Minibinder variants against a Thalassobacter Roadblock/LC7 domain protein

An isoleucine on an exposed strand marks this site on the Roadblock/LC7 domain protein from Thalassobacter, offering both a backbone to pair with and a hydrophobic side chain to cover. All structures and binding effects below are computed predictions; none is measured.

Target sequence: MDVAKRMQSLRDQFPECTLMAFADLEAGMVLSVSADTSRMQEEISSLCSTAKAVLDHQANGPMEALISNGSDAGVFEAVLIEPEEVGVFLRSTIKQSDAFCCVCTSRISLQRFLPAVRAALDALEMPK

Starting binder, 83 residues: SNSKLVVILAVYKGKQAKKTLKELEKFMEKNKDTLEMKVTMEPEKGDKEKDEDKRKVILPIEIFTPISDEQLDELLKILKKYL

Modelled complex:
Amino acid sequence: MDVAKRMQSLRDQFPECTLMAFADLEAGMVLSVSADTSRMQEEISSLCSTAKAVLDHQANGPMEALISNGSDAGVFEAVLIEPEEVGVFLRSTIKQSDAFCCVCTSRISLQRFLPAVRAALDALEMPK
Amino acid sequence: SNSKLVVILAVYKGKQAKKTLKELEKFMEKNKDTLEMKVTMEPEKGDKEKDEDKRKVILPIEIFTPISDEQLDELLKILKKYL
Repeated sequence: MDVAKRMQSLRDQFPECTLMAFADLEAGMVLSVSADTSRMQEEISSLCSTAKAVLDHQANGPMEALISNGSDAGVFEAVLIEPEEVGVFLRSTIKQSDAFCCVCTSRISLQRFLPAVRAALDALEMPK
Repeated sequence: SNSKLVVILAVYKGKQAKKTLKELEKFMEKNKDTLEMKVTMEPEKGDKEKDEDKRKVILPIEIFTPISDEQLDELLKILKKYL
């Protein structure tokens, strides 16, 4: 199943996820997008920048301070919780430049959504 | 080799982060035998709001150990209480 079909399937299962992107974190580029409505390119680029910042330890000082004590520790799952919106960012454990970047309403069930996104990303990246 | 960890960034207005942090500290003490986590509190960089009651504050939470479904549910309830 290709990336676009996997993202659409996840958003069908989790309608609270209104935007999902597959990104190359090393290149800083979005490779595929699934959304409930058309999005401006600036919004898509901002999502990718946020994902890179959170997952690469480059973001704000608090993030860098937390991770600096883990020598080779990487961030593979990150959640950004705001009053009306939840961001979900998963880095592939198989090809670590690849990530799913998601924007969800606050009603999303993270307990159900996080494992589902991880499973889809693993299945996408698994060698045949 | 890389370790996997879970990071949660919860964003609040005004003093709501301090209220949440107090409840998080109780949660961390309750679960200290099974759950290793770190929490800090920082103003959001680039926030131009001058009113302290409206200024955004971030609670970065880093979870180093597996977290049970019950623990995660309790943690998320704490984080959502003062959003």

That isoleucine is the target's Ile81. The binder's first strand hydrogen-bonds, backbone to backbone, with target Glu77, Val79 and Ile81, while its second helix lies against target Leu110 and Gln111. Each mutant is built on the running best and compared with it.

The first mutant, K4M, has a neutral predicted effect. The binder's loop lysine lies against target Phe76 and Thr93, near the like charge of Arg118, whereas methionine touches Val75. Removing the possible repulsion brings no net gain, and the start remains the running best.

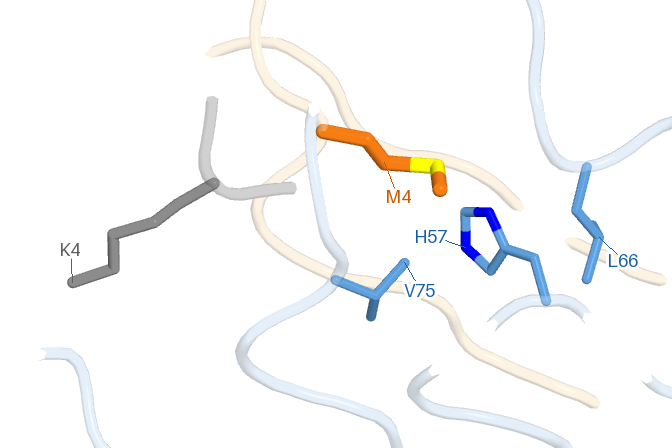
K4M with the old binder laid onto the new pose, showing the old side chain in gray, the new in orange, and target His57, Leu66 and Val75 in blue. The close-ups each come from a single predicted structure, whose polar contacts are dashed; the text goes by what most predictions agree on, which may be fewer bonds.

For L9Y, the predicted effect is positive. Tyrosine keeps this first-strand leucine's backbone pairing and its contacts with target Val54 and Leu80, and adds packing and a hydrogen bond to His57. The pose shifts, giving binder residues 6 to 8 new contacts. A long, polar-tipped aromatic seems to suit this partly hydrophobic patch, and L9Y is carried forward.

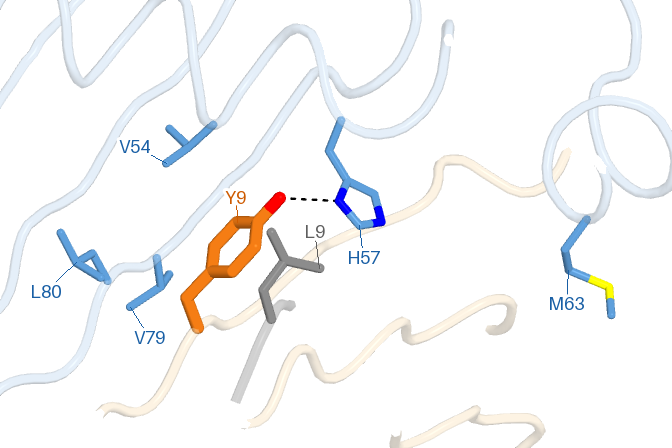
L9Y among target Val54, His57, Met63, Val79 and Leu80.

L79F, in the second helix, has a strongly negative predicted effect. Leucine only grazes target Ile81, while phenylalanine presses against it. The pose moves, binder Val11 loses its backbone bond to Ile81, and binder Val7 and Ile8 lose some packing. The ring probably crowds the paired strands.

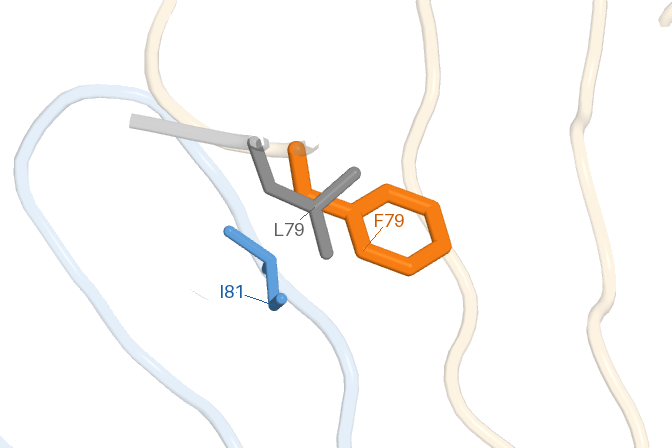
L79F beside target Ile81.

With L83R, the predicted effect is strongly negative. The binder's last residue still touches target Ile81, Glu82 and Pro83, though binder Val11 loses contact with Glu82. The contacts change little, so the cost may lie in putting a charge against nonpolar side chains.

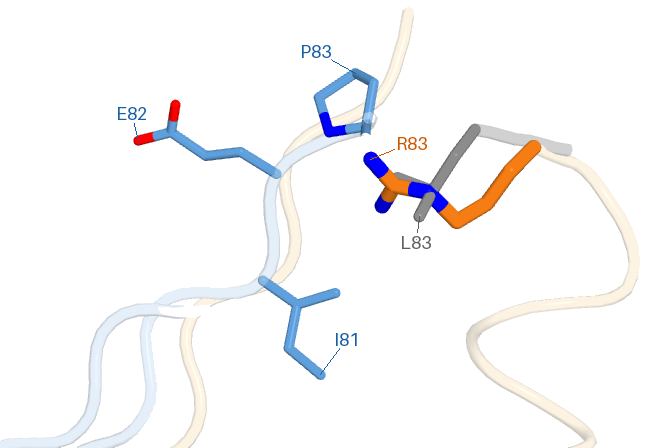
L83R with target Ile81, Glu82 and Pro83.

V7T+D69E gives a negative predicted effect. Threonine preserves the strand pairing but drops valine's packing against target His57 and Val75, and in the shifted pose binder Tyr9 also leaves His57. In the second helix, Asp69 brushes target Gln111, while glutamate finds no lasting partner. Lost packing at position 7 is a plausible cause, but the mutations are not separated.

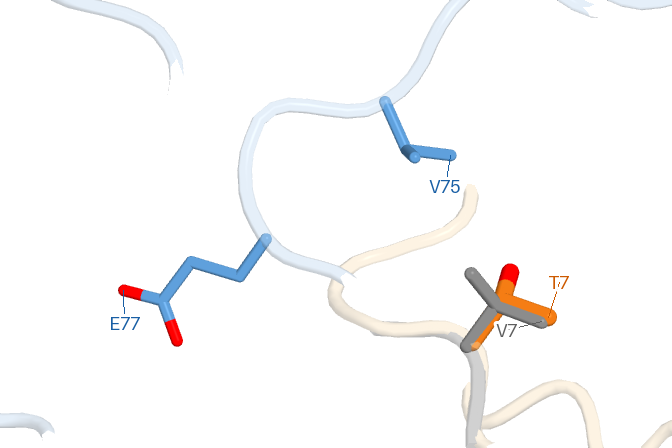
V7T near target Val75 and Glu77, with the old binder laid onto the new pose.

The predicted effect of L5V+Y9R is strongly negative. Arginine holds the backbone bonds but loses tyrosine's side-chain contacts with target Val54, His57 and Leu80. Valine only skims target Val75, where leucine rests firmly. Both mutations strip packing from the first strand, and either may contribute.

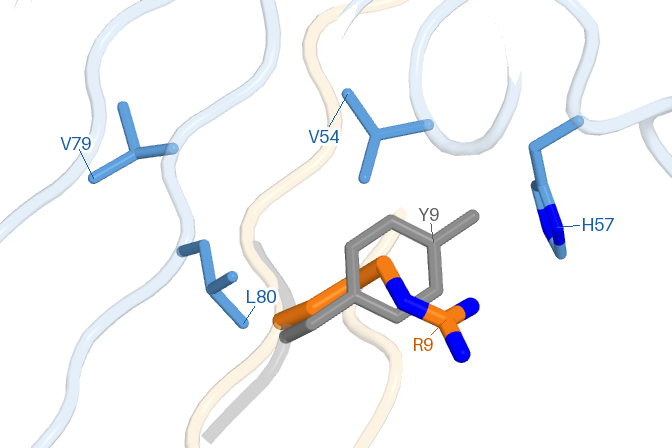
Y9R with target Val54, His57, Val79 and Leu80.

L76D has a positive predicted effect. Like leucine, the aspartate in the second helix lies against target Leu110, but it also hydrogen-bonds to that residue's backbone. Leu110 is at the start of a helix, where free amide groups likely welcome a carboxylate. Binder Asp69 gains a hydrogen bond to target Gln111, and binder Lys80 to the backbone of target Ile108, although Tyr9 leaves target Leu80. L76D joins the running best.

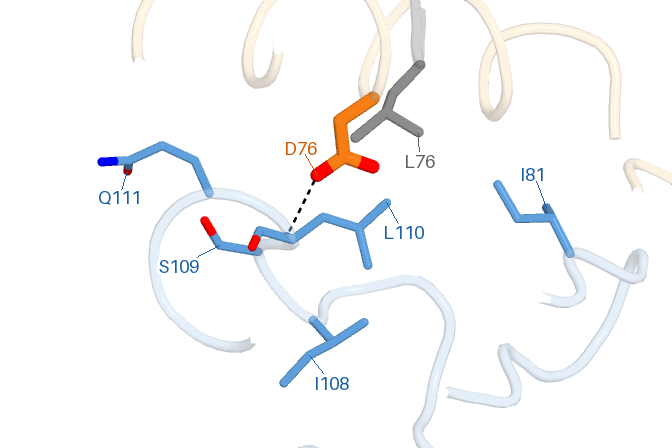
L76D beside target Ile108, Ser109, Leu110 and Gln111.

For D69T+L79W, the predicted effect is strongly negative. Threonine touches target Gln111 without aspartate's hydrogen bond, and tryptophan extends leucine's contact with target Ile81 to Leu110. The binder shifts, and its Tyr9 and Glu62 lose their hydrogen bonds to target His57. Given L79F, bulk at position 79 is the likelier cause, though it is not isolated here.

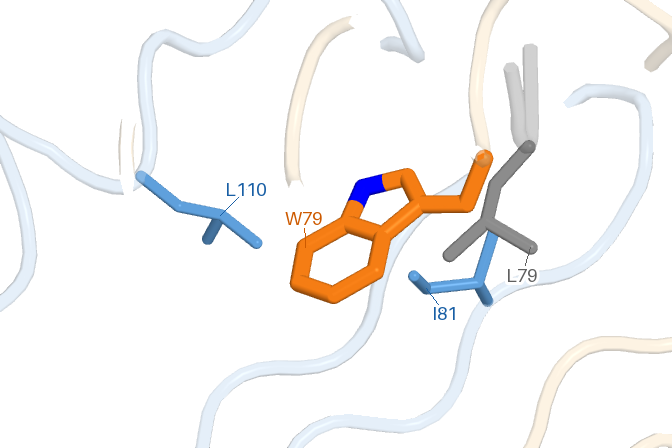
L79W with target Ile81 and Leu110.

With V6L+E44V, the predicted effect is positive. In the first strand, leucine keeps valine's contact with target Glu77 and also reaches Leu114. Loop position 44 has no stable target contact before or after. The pose adjusts, and binder Lys80 settles against target Ser106. Extra nonpolar surface at position 6 may help, but neither mutation can take sole credit. Both are carried forward.

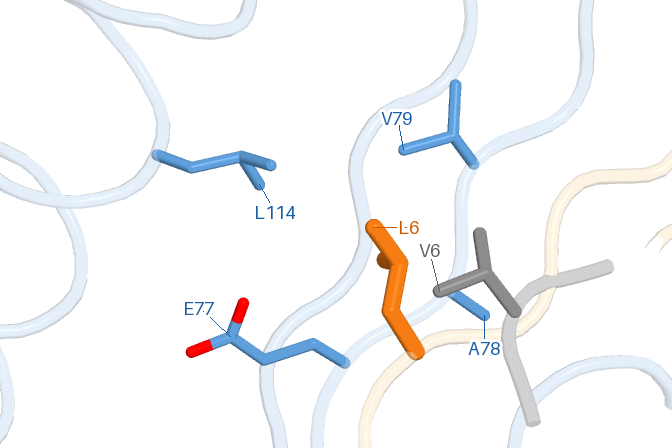
V6L among target Glu77, Ala78, Val79 and Leu114.

K80Y produces a negative predicted effect. This second-helix lysine hydrogen-bonds to the backbones of target Ser106 and Ile108. Tyrosine keeps the Ile108 bond and meets Ile81, Val86 and Arg107, but gives up Ser106, and binder Asp69 loses its bond to target Gln111. An amine may suit this loop's carbonyls better than a ring does.

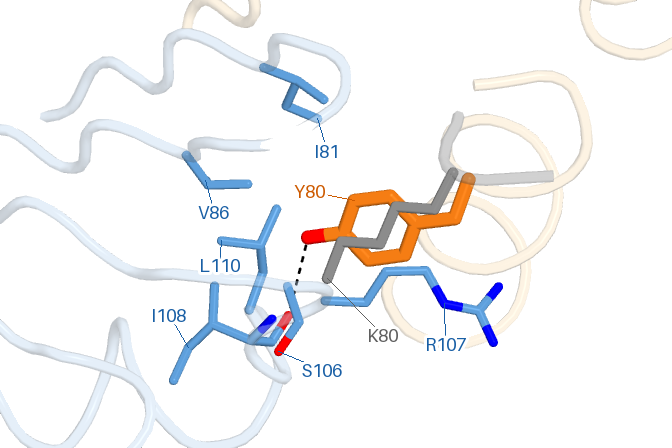
K80Y with target Ile81, Val86, Ser106, Arg107 and Ile108.

A10S+D69N is neutral in its predicted effect and is not kept. Alanine and serine in the first strand both make only glancing contact with target Ile81. Asparagine loses aspartate's hydrogen bond to target Gln111 and most of its packing, suggesting that this interaction is dispensable.

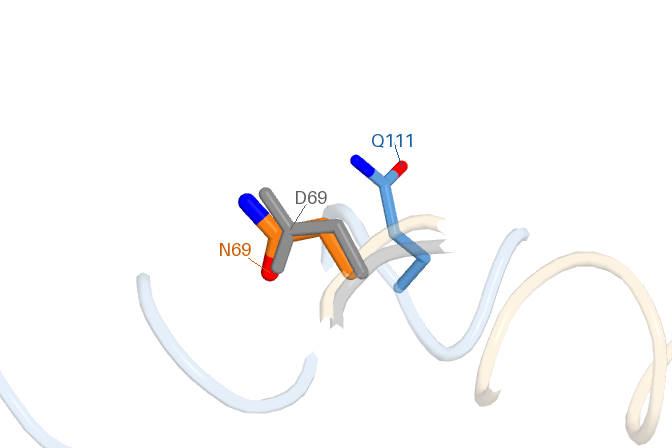
D69N beside target Gln111.

The predicted effect of L6I is neutral, so leucine stays. Isoleucine retains target Glu77 but not Leu114, and binder Glu62 no longer leans on target His57. Reaching Leu114 therefore seems insufficient to explain the gain from V6L+E44V.

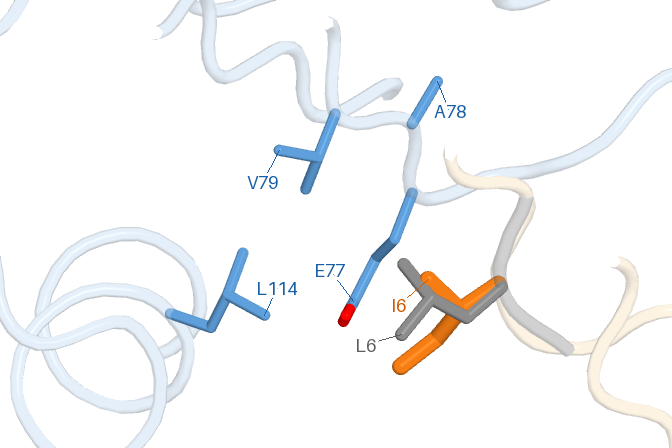
L6I with target Glu77, Ala78, Val79 and Leu114.

L5V+E42F has a neutral predicted effect. Either side chain at binder position 5 only brushes target Glu77. At loop position 42, phenylalanine rests on target Leu66, which glutamate scarcely reaches. The added contact brings no evident benefit, and the running best stands.

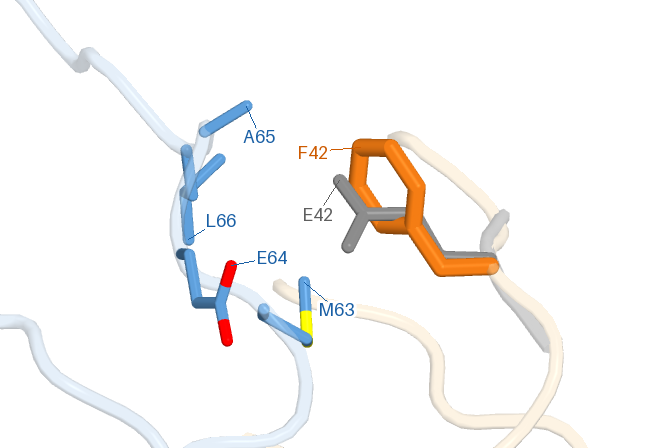
E42F near target Met63, Glu64, Ala65 and Leu66.

For I8Q, the predicted effect is strongly negative. The first-strand isoleucine covers target Val79 and Ile81, while glutamine keeps only Val79. Binder Asp76 also loses its bond to the backbone of target Leu110. A polar amide is probably costly on this hydrophobic face.

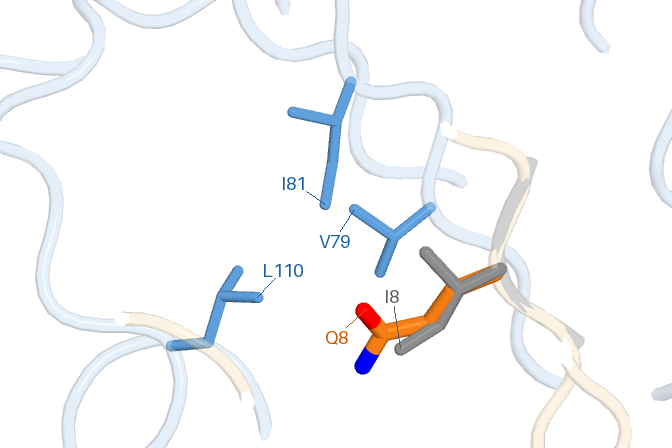
I8Q with target Val79, Ile81 and Leu110.

I8Y also has a strongly negative predicted effect. Tyrosine retains target Val79 and Ile81 and adds Leu110, but binder Leu6, Leu72 and Lys80 lose their packing against target Leu114, Leu110 and Ser106, respectively. The ring appears too large to fit without displacing its neighbours.

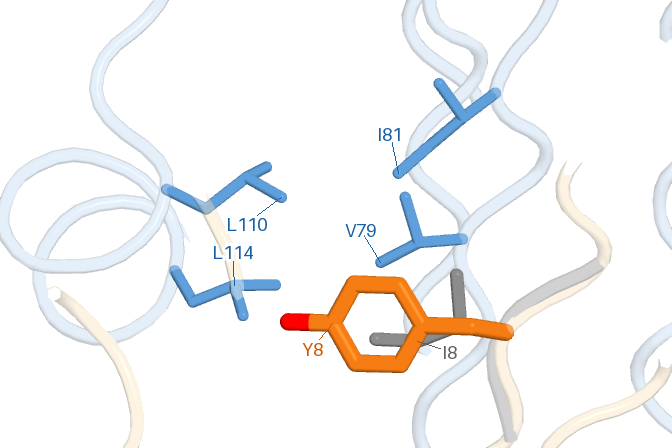
I8Y among target Val79, Ile81, Leu110 and Leu114.

With N2K+L6M, the predicted effect is neutral, and neither mutation is kept. Binder loop position 2 makes no lasting target contact in either form. Methionine reproduces leucine's contacts with target Glu77 and Leu114, as expected of a similar nonpolar side chain.

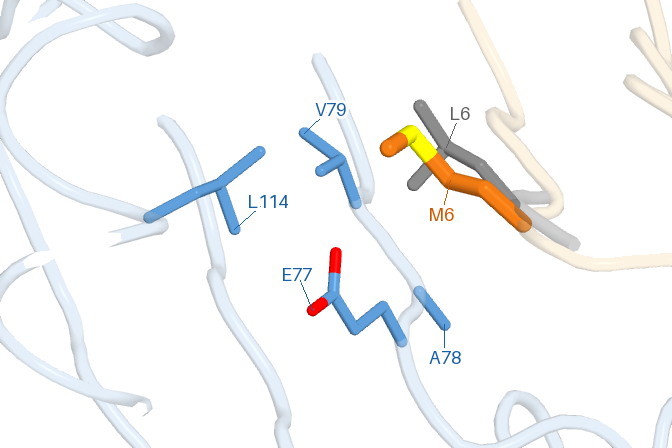
L6M beside target Glu77, Ala78, Val79 and Leu114.

E62D+L72V gives a neutral predicted effect and is set aside. In the binder's third strand, the shorter aspartate loses glutamate's hydrogen bond and packing with target His57. In the second helix, valine meets target Leu110 and Gln111 as leucine does. Binder Leu6, Val7 and Asp69 also shed contacts, so these interactions appear to have some slack.

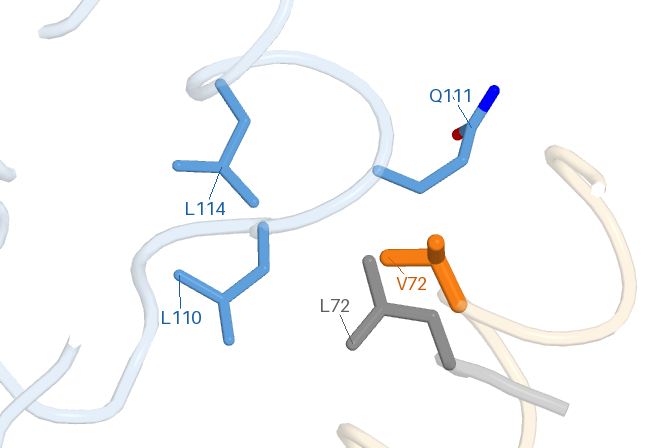
L72V with target Leu110, Gln111 and Leu114.

The predicted effect of V7Q is neutral, leaving the running best unchanged. Glutamine keeps the backbone pairing and the contact with target Val75, trading His57 for Ala78. Binder Tyr9 loses target His57, but binder Lys4 gains a hydrogen bond to it, which may compensate. Polarity at position 7 is thus not necessarily harmful.

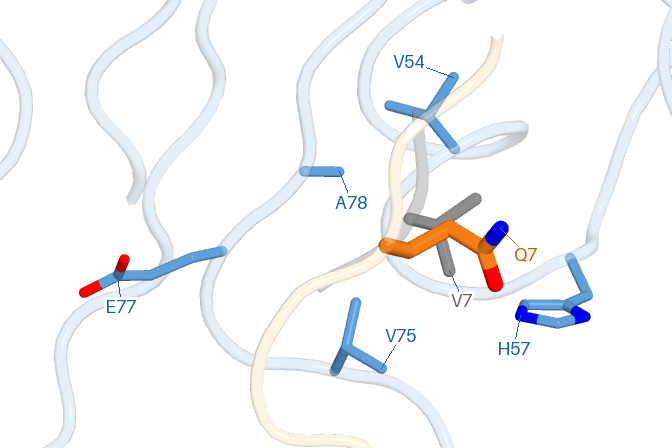
V7Q near target His57, Val75, Glu77 and Ala78.

The best design overall carries V6L+L9Y+E44V+L76D. Its predicted effect relative to the start is strongly positive, and its interface is modelled with confidence.

Final sequence: SNSKLLVIYAVYKGKQAKKTLKELEKFMEKNKDTLEMKVTMEPVKGDKEKDEDKRKVILPIEIFTPISDEQLDELDKILKKYL

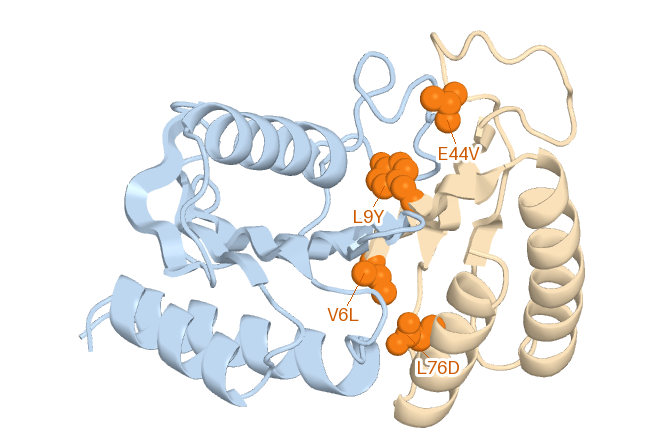
The final complex, with the target in pale blue, the binder in pale orange and side chains that differ from the start as orange spheres.

The predictions favor a binder strand whose positions 7, 9 and 11 pair with the backbone of target Glu77, Val79 and Ile81. On that strand they prefer isoleucine at 8, over target Val79 and Ile81, and tyrosine at 9, facing Val54 and His57. Leucine, isoleucine and methionine serve about equally at 6.

Beyond the strand, they favor leucines at binder positions 79 and 83 around target Ile81, with aspartate at 76 and lysine at 80 to hydrogen-bond to the target backbone from Ser106 to Leu110. They disfavor aromatic rings at 8, 79 and 80, glutamine at 8, and arginine at 83 and probably 9. Around target Ile81, modest aliphatic side chains that leave neighbouring contacts intact fare best in the models.